# Reshaping a helical minibinder against a PadR domain

A methionine stood out on the target's surface, approached by both helices of a 71-residue minibinder. It belonged to a Bacteroidota protein, the transcription regulator PadR N-terminal domain-containing protein, and the sequence used may represent just one domain. Every structure and binding outcome here came from computation, not experiment.

Target sequence: MKKYQLGEFEEVVLLTICILNNDAYSIAIKDEIESRLARTVSMGALHTALVRLEDKGYLKSFAGESTEERAGRPKRYFKITSLGKKAMQHAKSTRDELWQAIPQTVWQANLATN

Starting binder sequence: MENLSREERRKLKRMLEIEFFELISDYLYSVFKEQAENGGKDTPEFRRKYSAGMQAFADFDELMKKLFGNE

Structure prediction before any mutation:
Amino acid sequence: MKKYQLGEFEEVVLLTICILNNDAYSIAIKDEIESRLARTVSMGALHTALVRLEDKGYLKSFAGESTEERAGRPKRYFKITSLGKKAMQHAKSTRDELWQAIPQTVWQANLATN
Amino acid sequence: MENLSREERRKLKRMLEIEFFELISDYLYSVFKEQAENGGKDTPEFRRKYSAGMQAFADFDELMKKLFGNE
């Protein structure tokens, strides 16, 4: 039954990492989610999601070089794994199946059924 | 207080966010690495160190509201 487990926010994070491709570091992920989805993302919540996704084998991380914008600390970048892609595709497929199973009468609210 | 433009304030905010996130994230990844080397155990010491990092994120969010938010 349970093949892949992926929370809603975890799925959003994975999708965003795919969108950013080779530029997926923490604050970039946060900014992209907030910009595209108009939702606030706390640093702690994002960090927890990244760690859990990596622990599940859906992400890999590595330290990159410092940027010219600031001195010092290298950014940690994330890449989706083959397993992460499968988990994301499965979540989409499962949701699509449920959407397609909704009887059309649910959306026809102008009929007098009372 | 500073005579920074709207754009300059945005750049400063982003720069601080990046630097702080990476600093705390590096700390937390070292904590996670130590846990993995200890067999992945969920020890009280691991939880204390991880909680300290989460508190640091929360404290930083609060500070940024005071510096760049509507206070």

That methionine, target Met43, lay against Phe21 from the binder's first helix and Phe57 and Phe60 from its second. Phe21 and Phe57 also met target His47. Nearby, binder Glu22 hydrogen-bonded to target Ser26, and binder Asp26 formed a salt bridge with target Arg73.

All changes were made in the binder. Each variant was built from, and compared with, the best design so far, called the parent.

## Valine in place of Ile18

With valine in place of Ile18, computed binding went up. Both side chains rested against target Tyr25, Ile27 and Lys75, while binder Tyr29 lost touch with target Phe78. Valine keeps isoleucine's branched, nonpolar character with one carbon fewer, so it may have fitted more comfortably, though the contacts alone did not explain the gain. This variant became the parent.

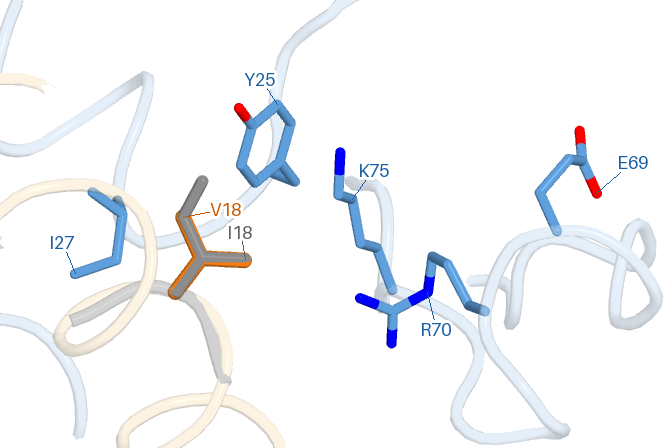
Valine (orange) in place of Ile18 (gray), with target residues in blue, including Tyr25, Ile27 and Lys75. These views use one predicted model apiece and draw its polar contacts as dashes; the text counts only contacts that most of the models share.

## Serine in place of Met54

Serine in place of Met54, on the second helix, was predicted to bind worse. Methionine had reached target Gly44 and His47, whereas serine made no lasting contact. Glycine has no side chain and leaves room for a partner to lie against the helix, a space serine was probably too short to fill. The parent kept Met54.

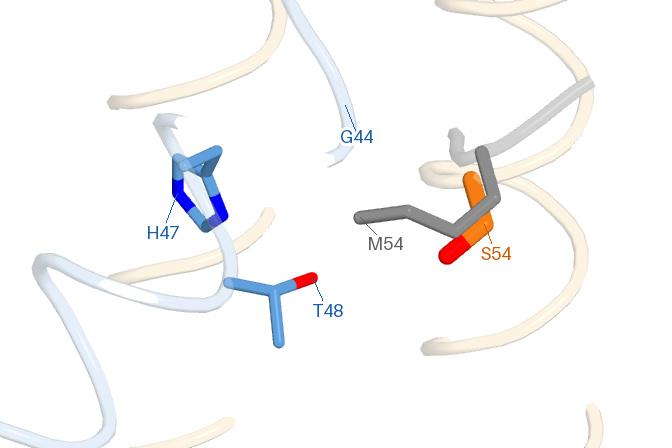
Serine in place of Met54, near target Gly44, His47 and Thr48.

## Threonine in place of Ser25, valine in place of Phe57

A variant with threonine in place of Ser25 and valine in place of Phe57 came out far behind in the prediction. Serine had only grazed target His47, while threonine hydrogen-bonded to it and to target Ser26. Valine, however, kept only Met43 of the target's Met43, Gly44 and His47 patch, and binder Glu17 lost its packing. The lost coverage may have outweighed the new hydrogen bonds, but neither change was tested alone. Both were dropped.

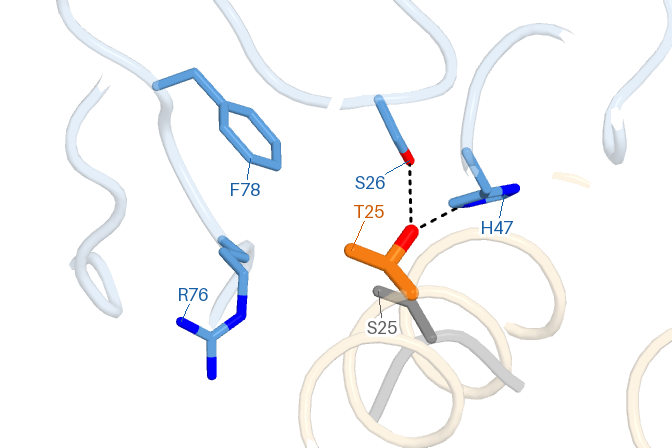
Threonine in place of Ser25, with target Ser26, His47, Arg76 and Phe78.

## Arginine in place of Gln55

Arginine in place of Gln55 left computed binding about level. Neither side chain engaged the target consistently from this spot on the second helix, so the added charge presumably had nothing to act on. The parent stood.

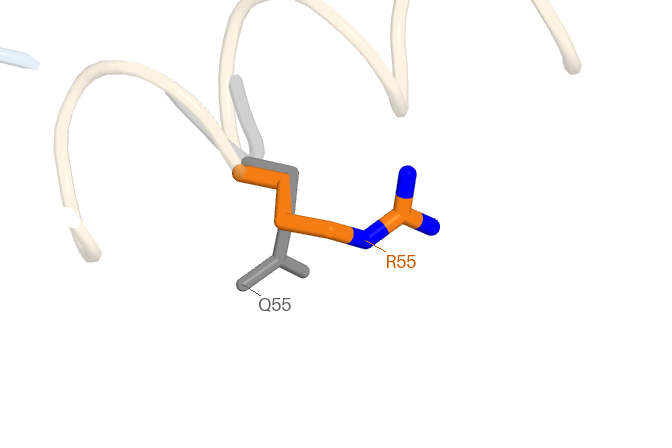
Arginine in place of Gln55, with no target residue close enough to draw.

## Leucine in place of Phe21, isoleucine in place of Asp61

For leucine in place of Phe21 together with isoleucine in place of Asp61, the predicted effect was strongly negative. In the parent, Phe21 had nestled among target Ser26, Ile27, Met43, Leu46 and His47, and Asp61 had hydrogen-bonded to the backbone of target Met43. Isoleucine's side chain cannot make that bond, and leucine offers less surface than phenylalanine. Either could have mattered, but the variant could not be placed reliably on the target, and it was discarded.

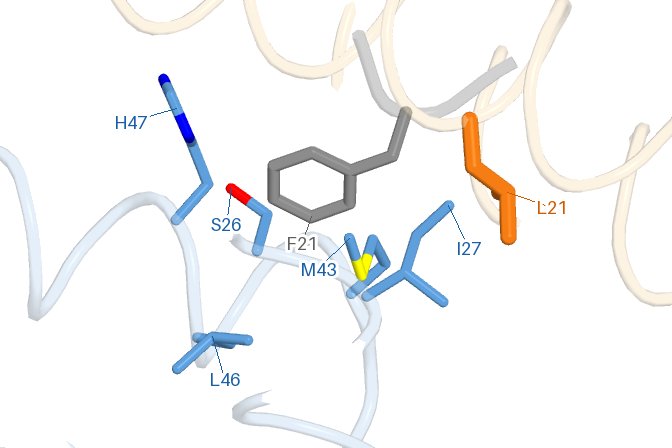
Leucine in place of Phe21, with target Ser26, Ile27, Met43, Leu46 and His47.

## Glutamine in place of Val18

Glutamine in place of Val18 was expected to reduce affinity. It kept valine's contacts with target Tyr25, Ile27 and Lys75 and added a hydrogen bond to target Ser26. Burying an amide means stripping away its water, a cost the new bond may not have repaid. With valine ahead of both isoleucine and glutamine, the position seemed to suit a compact nonpolar residue, and Val18 stayed.

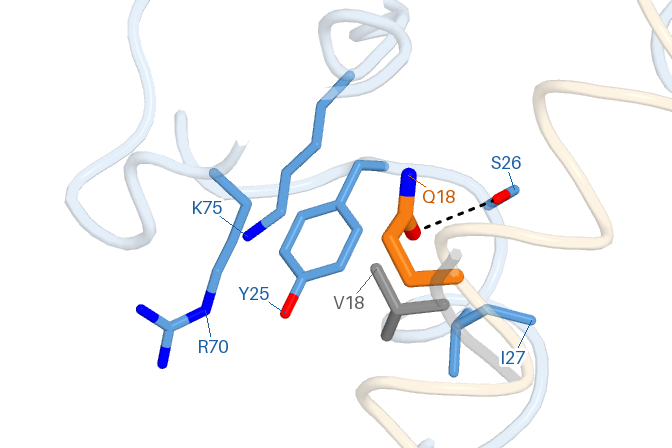
Glutamine in place of Val18, beside target Tyr25, Ser26, Ile27 and Lys75.

## Methionine in place of Phe21, glutamine in place of Leu23

Computed binding went down sharply with methionine in place of Phe21 and glutamine in place of Leu23. Methionine retained target Ile27 and Met43 but gave up Ser26, Leu46 and His47. Glutamine settled against target Arg73, which leucine had only brushed, while binder Glu22 lost both its contact with that arginine and its hydrogen bond to target Ser26. The pair may have unsettled this stretch of helix, though the variant could not apportion the blame. Neither change was kept.

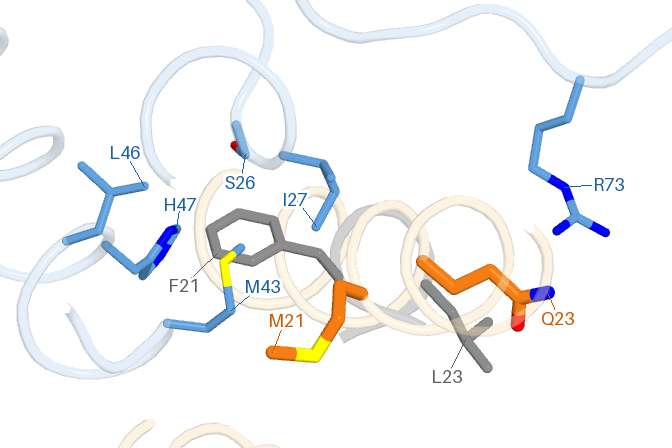
Methionine in place of Phe21 and glutamine in place of Leu23, with target Ile27, Met43, His47 and Arg73.

## Leucine in place of Phe57

Leucine in place of Phe57 was predicted to bind much worse. It touched the same target residues, Met43, Gly44 and His47, and binder Asp61 even gained contact with target Ser42, so the contacts did not account for the loss. A broad, flat ring may cover the exposed backbone at glycine better than a branched side chain can, which would also fit the earlier valine variant. Phe57 remained.

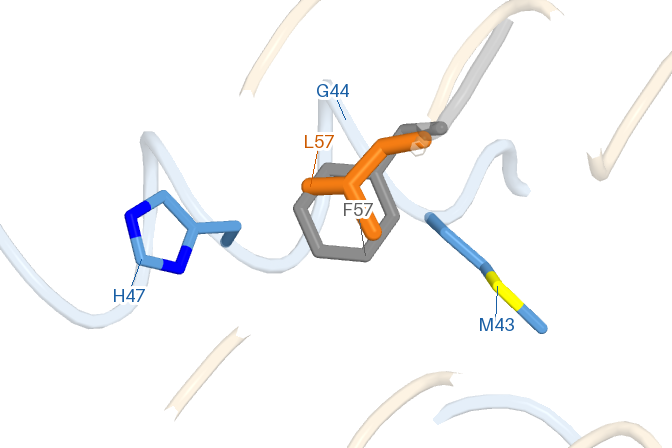
Leucine in place of Phe57, facing target Met43, Gly44 and His47.

## Methionine in place of Arg14, lysine in place of Glu22

With methionine in place of Arg14 and lysine in place of Glu22, the design fell far behind in the prediction. Arg14 had hydrogen-bonded to target Tyr25 and paired with target Asp31. Glu22 had bonded to the target's Ser26 and Arg76 backbone while lying against its Arg73 and Lys75. Lysine could have been repelled by that basic loop, but no trustworthy bound arrangement emerged, and the changes were not separated. The parent was retained.

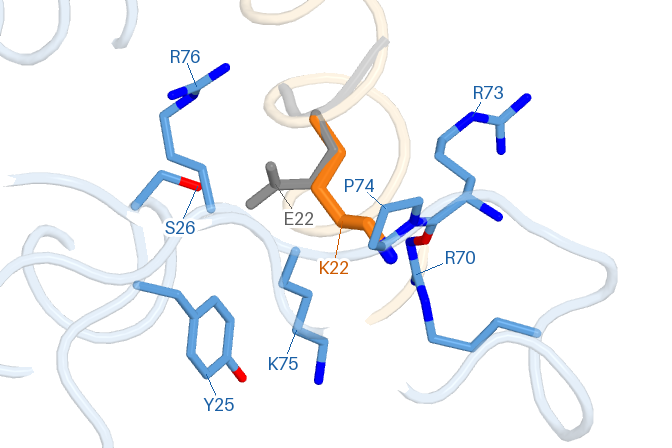
Lysine in place of Glu22, laid onto the parent's pose, near target Ser26, Arg73, Lys75 and Arg76.

## Isoleucine in place of Phe21, asparagine in place of Ser25

Isoleucine in place of Phe21, combined with asparagine in place of Ser25, was expected to reduce affinity greatly. Isoleucine reached only target Ile27 and Met43. Asparagine gained a hydrogen bond to target Ser26 as binder Glu22 lost its own, and binder Glu17 came away from target Ile27 and Met43. Thinner packing was a plausible cause, though either change might have produced it. Both were set aside.

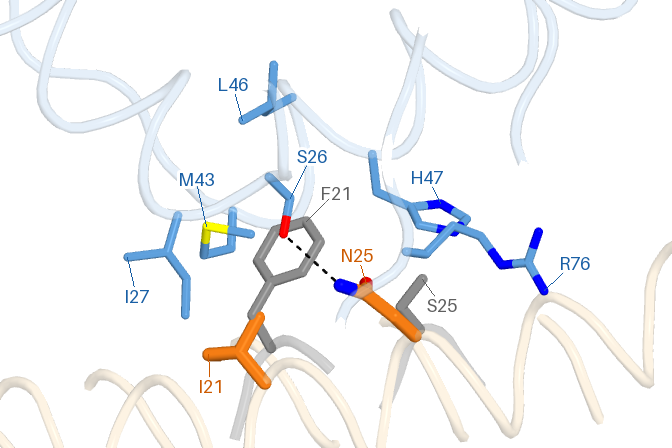
Isoleucine in place of Phe21 and asparagine in place of Ser25, with target Ser26, Ile27, Met43 and His47.

## Methionine in place of Ile24

Methionine in place of Ile24 had a large negative predicted effect. Isoleucine had made no persistent target contact, yet the variant's position on the target became uncertain. The contacts offered no explanation, though Ile24 may have supported the binder's own fold. It was kept.

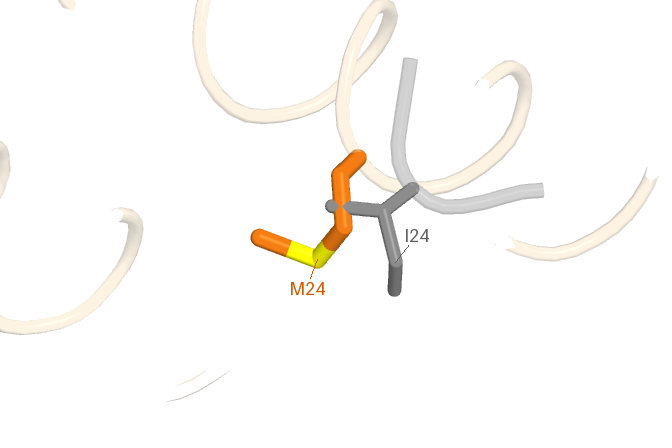
Methionine in place of Ile24, with no target residue near enough to show.

## Phenylalanine in place of Glu17

Phenylalanine in place of Glu17 sent computed binding down steeply. Both residues lay against target Ile27 and Met43, and the change removed a negative charge from beside target Asp31, so the contacts gave no clear reason. Perhaps the rigid ring was too bulky for this edge of the site. The parent kept Glu17.

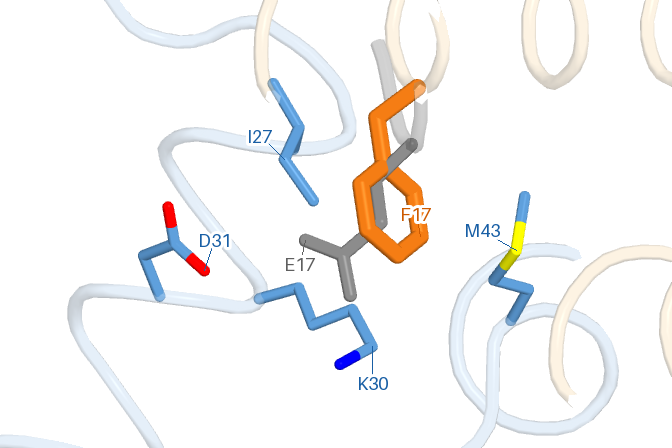
Phenylalanine in place of Glu17, with target Ile27, Lys30, Asp31 and Met43.

## Arginine in place of Tyr29

Arginine in place of Tyr29 came out ahead in the prediction. Tyrosine had leaned on target Val51 and Arg76 and hydrogen-bonded to target Glu54. Arginine let go of Val51 but formed a salt bridge with Glu54, which apparently outweighed having a positive charge beside target Arg76. This variant became the parent.

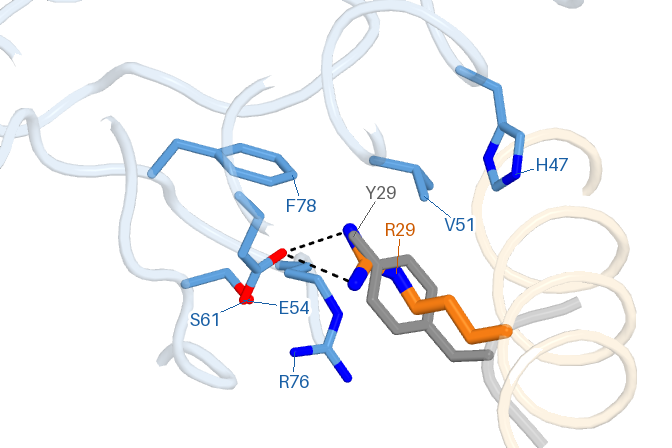
Arginine in place of Tyr29, near target Val51, Glu54 and Arg76.

## Histidine in place of Arg14, lysine in place of Phe32

Histidine in place of Arg14 and lysine in place of Phe32 were together expected to enhance affinity. Histidine gave up the salt bridge to target Asp31, but kept the hydrogen bond to target Tyr25 and now packed against it as well as Ile27. Phe32 had no stable target contact in this parent, whereas lysine lay along target Val51 and paired with target Asp55.

Elsewhere, binder Asp26 gained a salt bridge to target Arg76, and binder Glu19 stopped packing against target Arg73. Better charge pairing may have helped, but neither change could be credited alone. Both were carried forward.

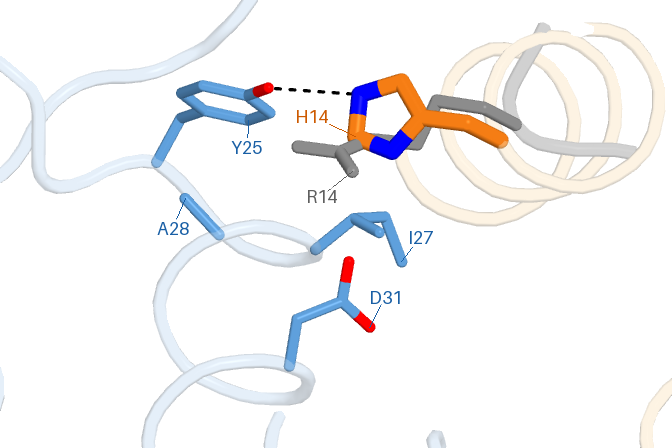
Histidine in place of Arg14, with target Tyr25, Ile27, Ala28 and Asp31.

## Glutamine in place of Glu17

With glutamine in place of Glu17, the predicted effect was roughly neutral. Packing against target Ile27 and Met43 persisted. Removing the charge ended both an attraction to target Lys30 and a repulsion from target Asp31, and these may have cancelled. The parent was unchanged.

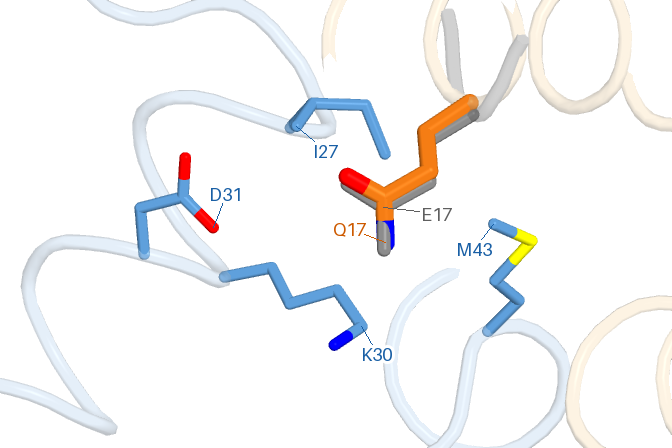
Glutamine in place of Glu17, beside target Ile27, Lys30, Asp31 and Met43.

## Lysine in place of Glu17, glycine in place of Leu28

The variant with lysine in place of Glu17 and glycine in place of Leu28 was predicted to bind worse. Lysine reversed the earlier trade, pairing with target Asp31 while sitting near target Lys30. Glycine scarcely reached target His47, where leucine had packed, and binder Asp61 lost its bond to the target Met43 backbone, although binder Tyr50 gained one to target Thr48. Glycine removes packing and tends to loosen helices, making it a plausible but unproven cause. Neither change was adopted.

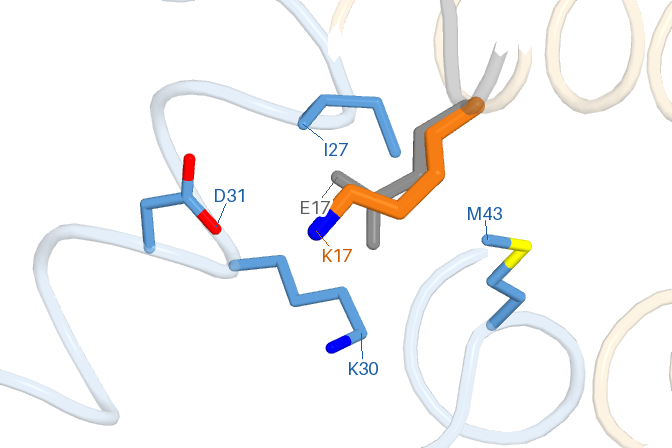
Lysine in place of Glu17, with target Ile27, Lys30, Asp31 and Met43.

## Methionine in place of Phe21

Methionine in place of Phe21, this time alone, came out about even in the prediction. It held target Ser26, Ile27, Met43 and His47, missing only Leu46, although binder Glu22 lost its bond to target Ser26 and binder Asp26 its bridge to target Arg76. A long, flexible nonpolar chain could apparently stand in for the ring. The earlier loss with Met21 may therefore have involved Gln23 or the different parent. Phe21 stayed.

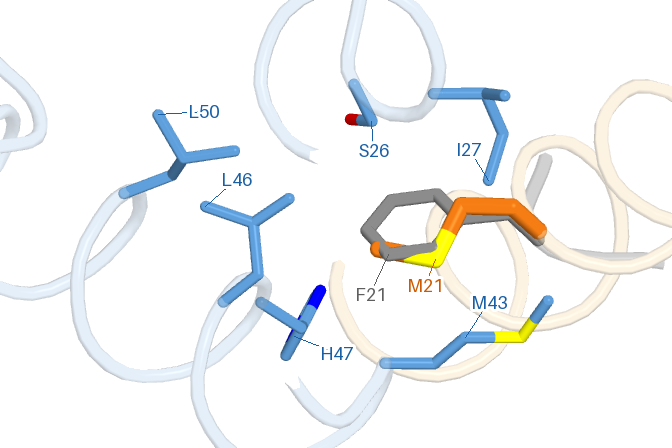
Methionine in place of Phe21, among target Ser26, Ile27, Met43, Leu46 and His47.

## Leucine in place of Glu19

Leucine in place of Glu19 made little difference to computed binding. Glutamate had touched target Gly72 and hydrogen-bonded to the backbone of target Arg73, while leucine made no sustained contact. Those loop contacts seemed to contribute little, and the parent stood.

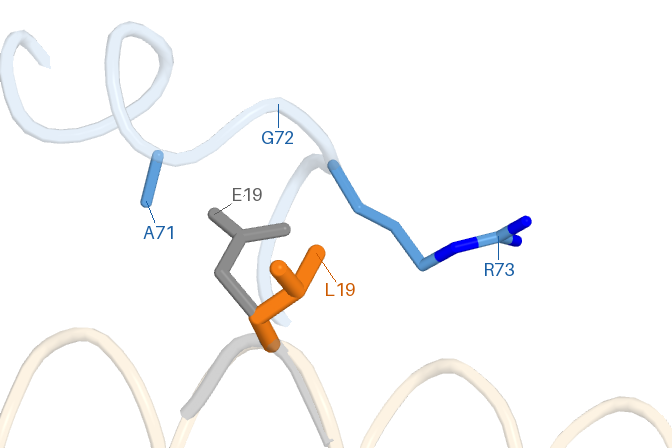
Leucine in place of Glu19, near target Ala71, Gly72 and Arg73.

## The final design

The best design carried His14, Val18, Arg29 and Lys32. It was predicted to bind far better than the starting binder, and its interface was modelled with confidence.

Final binder sequence: MENLSREERRKLKHMLEVEFFELISDYLRSVKKEQAENGGKDTPEFRRKYSAGMQAFADFDELMKKLFGNE

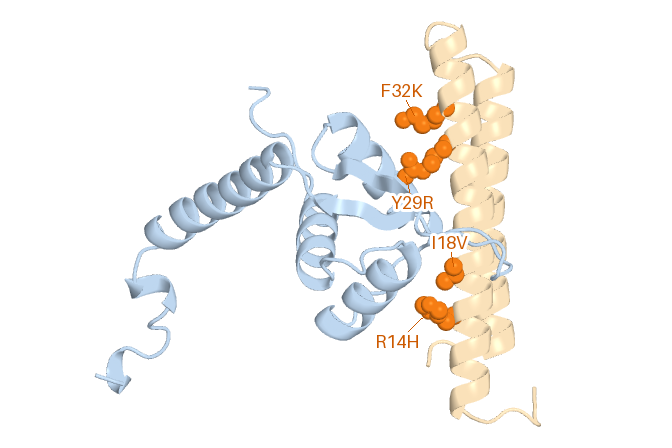
The final complex, with the target pale blue, the binder pale orange and side chains that differ from the start as orange spheres.

## What this target wants from a binder

The predictions favored broad nonpolar coverage around target Met43, Gly44 and His47. On the binder, that meant a ring at position 57, a long side chain such as methionine at 54, and phenylalanine at 21, where methionine was also tolerated in one parent. Compact valine suited binder position 18, beside target Ile27.

Around that core, they favored complementary charges: binder Glu22 and Asp26 toward the target's basic stretch from Arg73 to Arg76, and binder Arg29 and Lys32 toward target Glu54 and Asp55. Of these, only Arg29 was tested alone. Lys32 arrived with His14, which lay against target Tyr25.

The predictions argued against shrinking binder positions 54 or 57, placing glutamine at 18 or phenylalanine at 17, and putting methionine in place of Ile24, even though that residue had no steady hold on the target. They also gave no automatic reward for an extra hydrogen bond, especially where packing was lost along with it.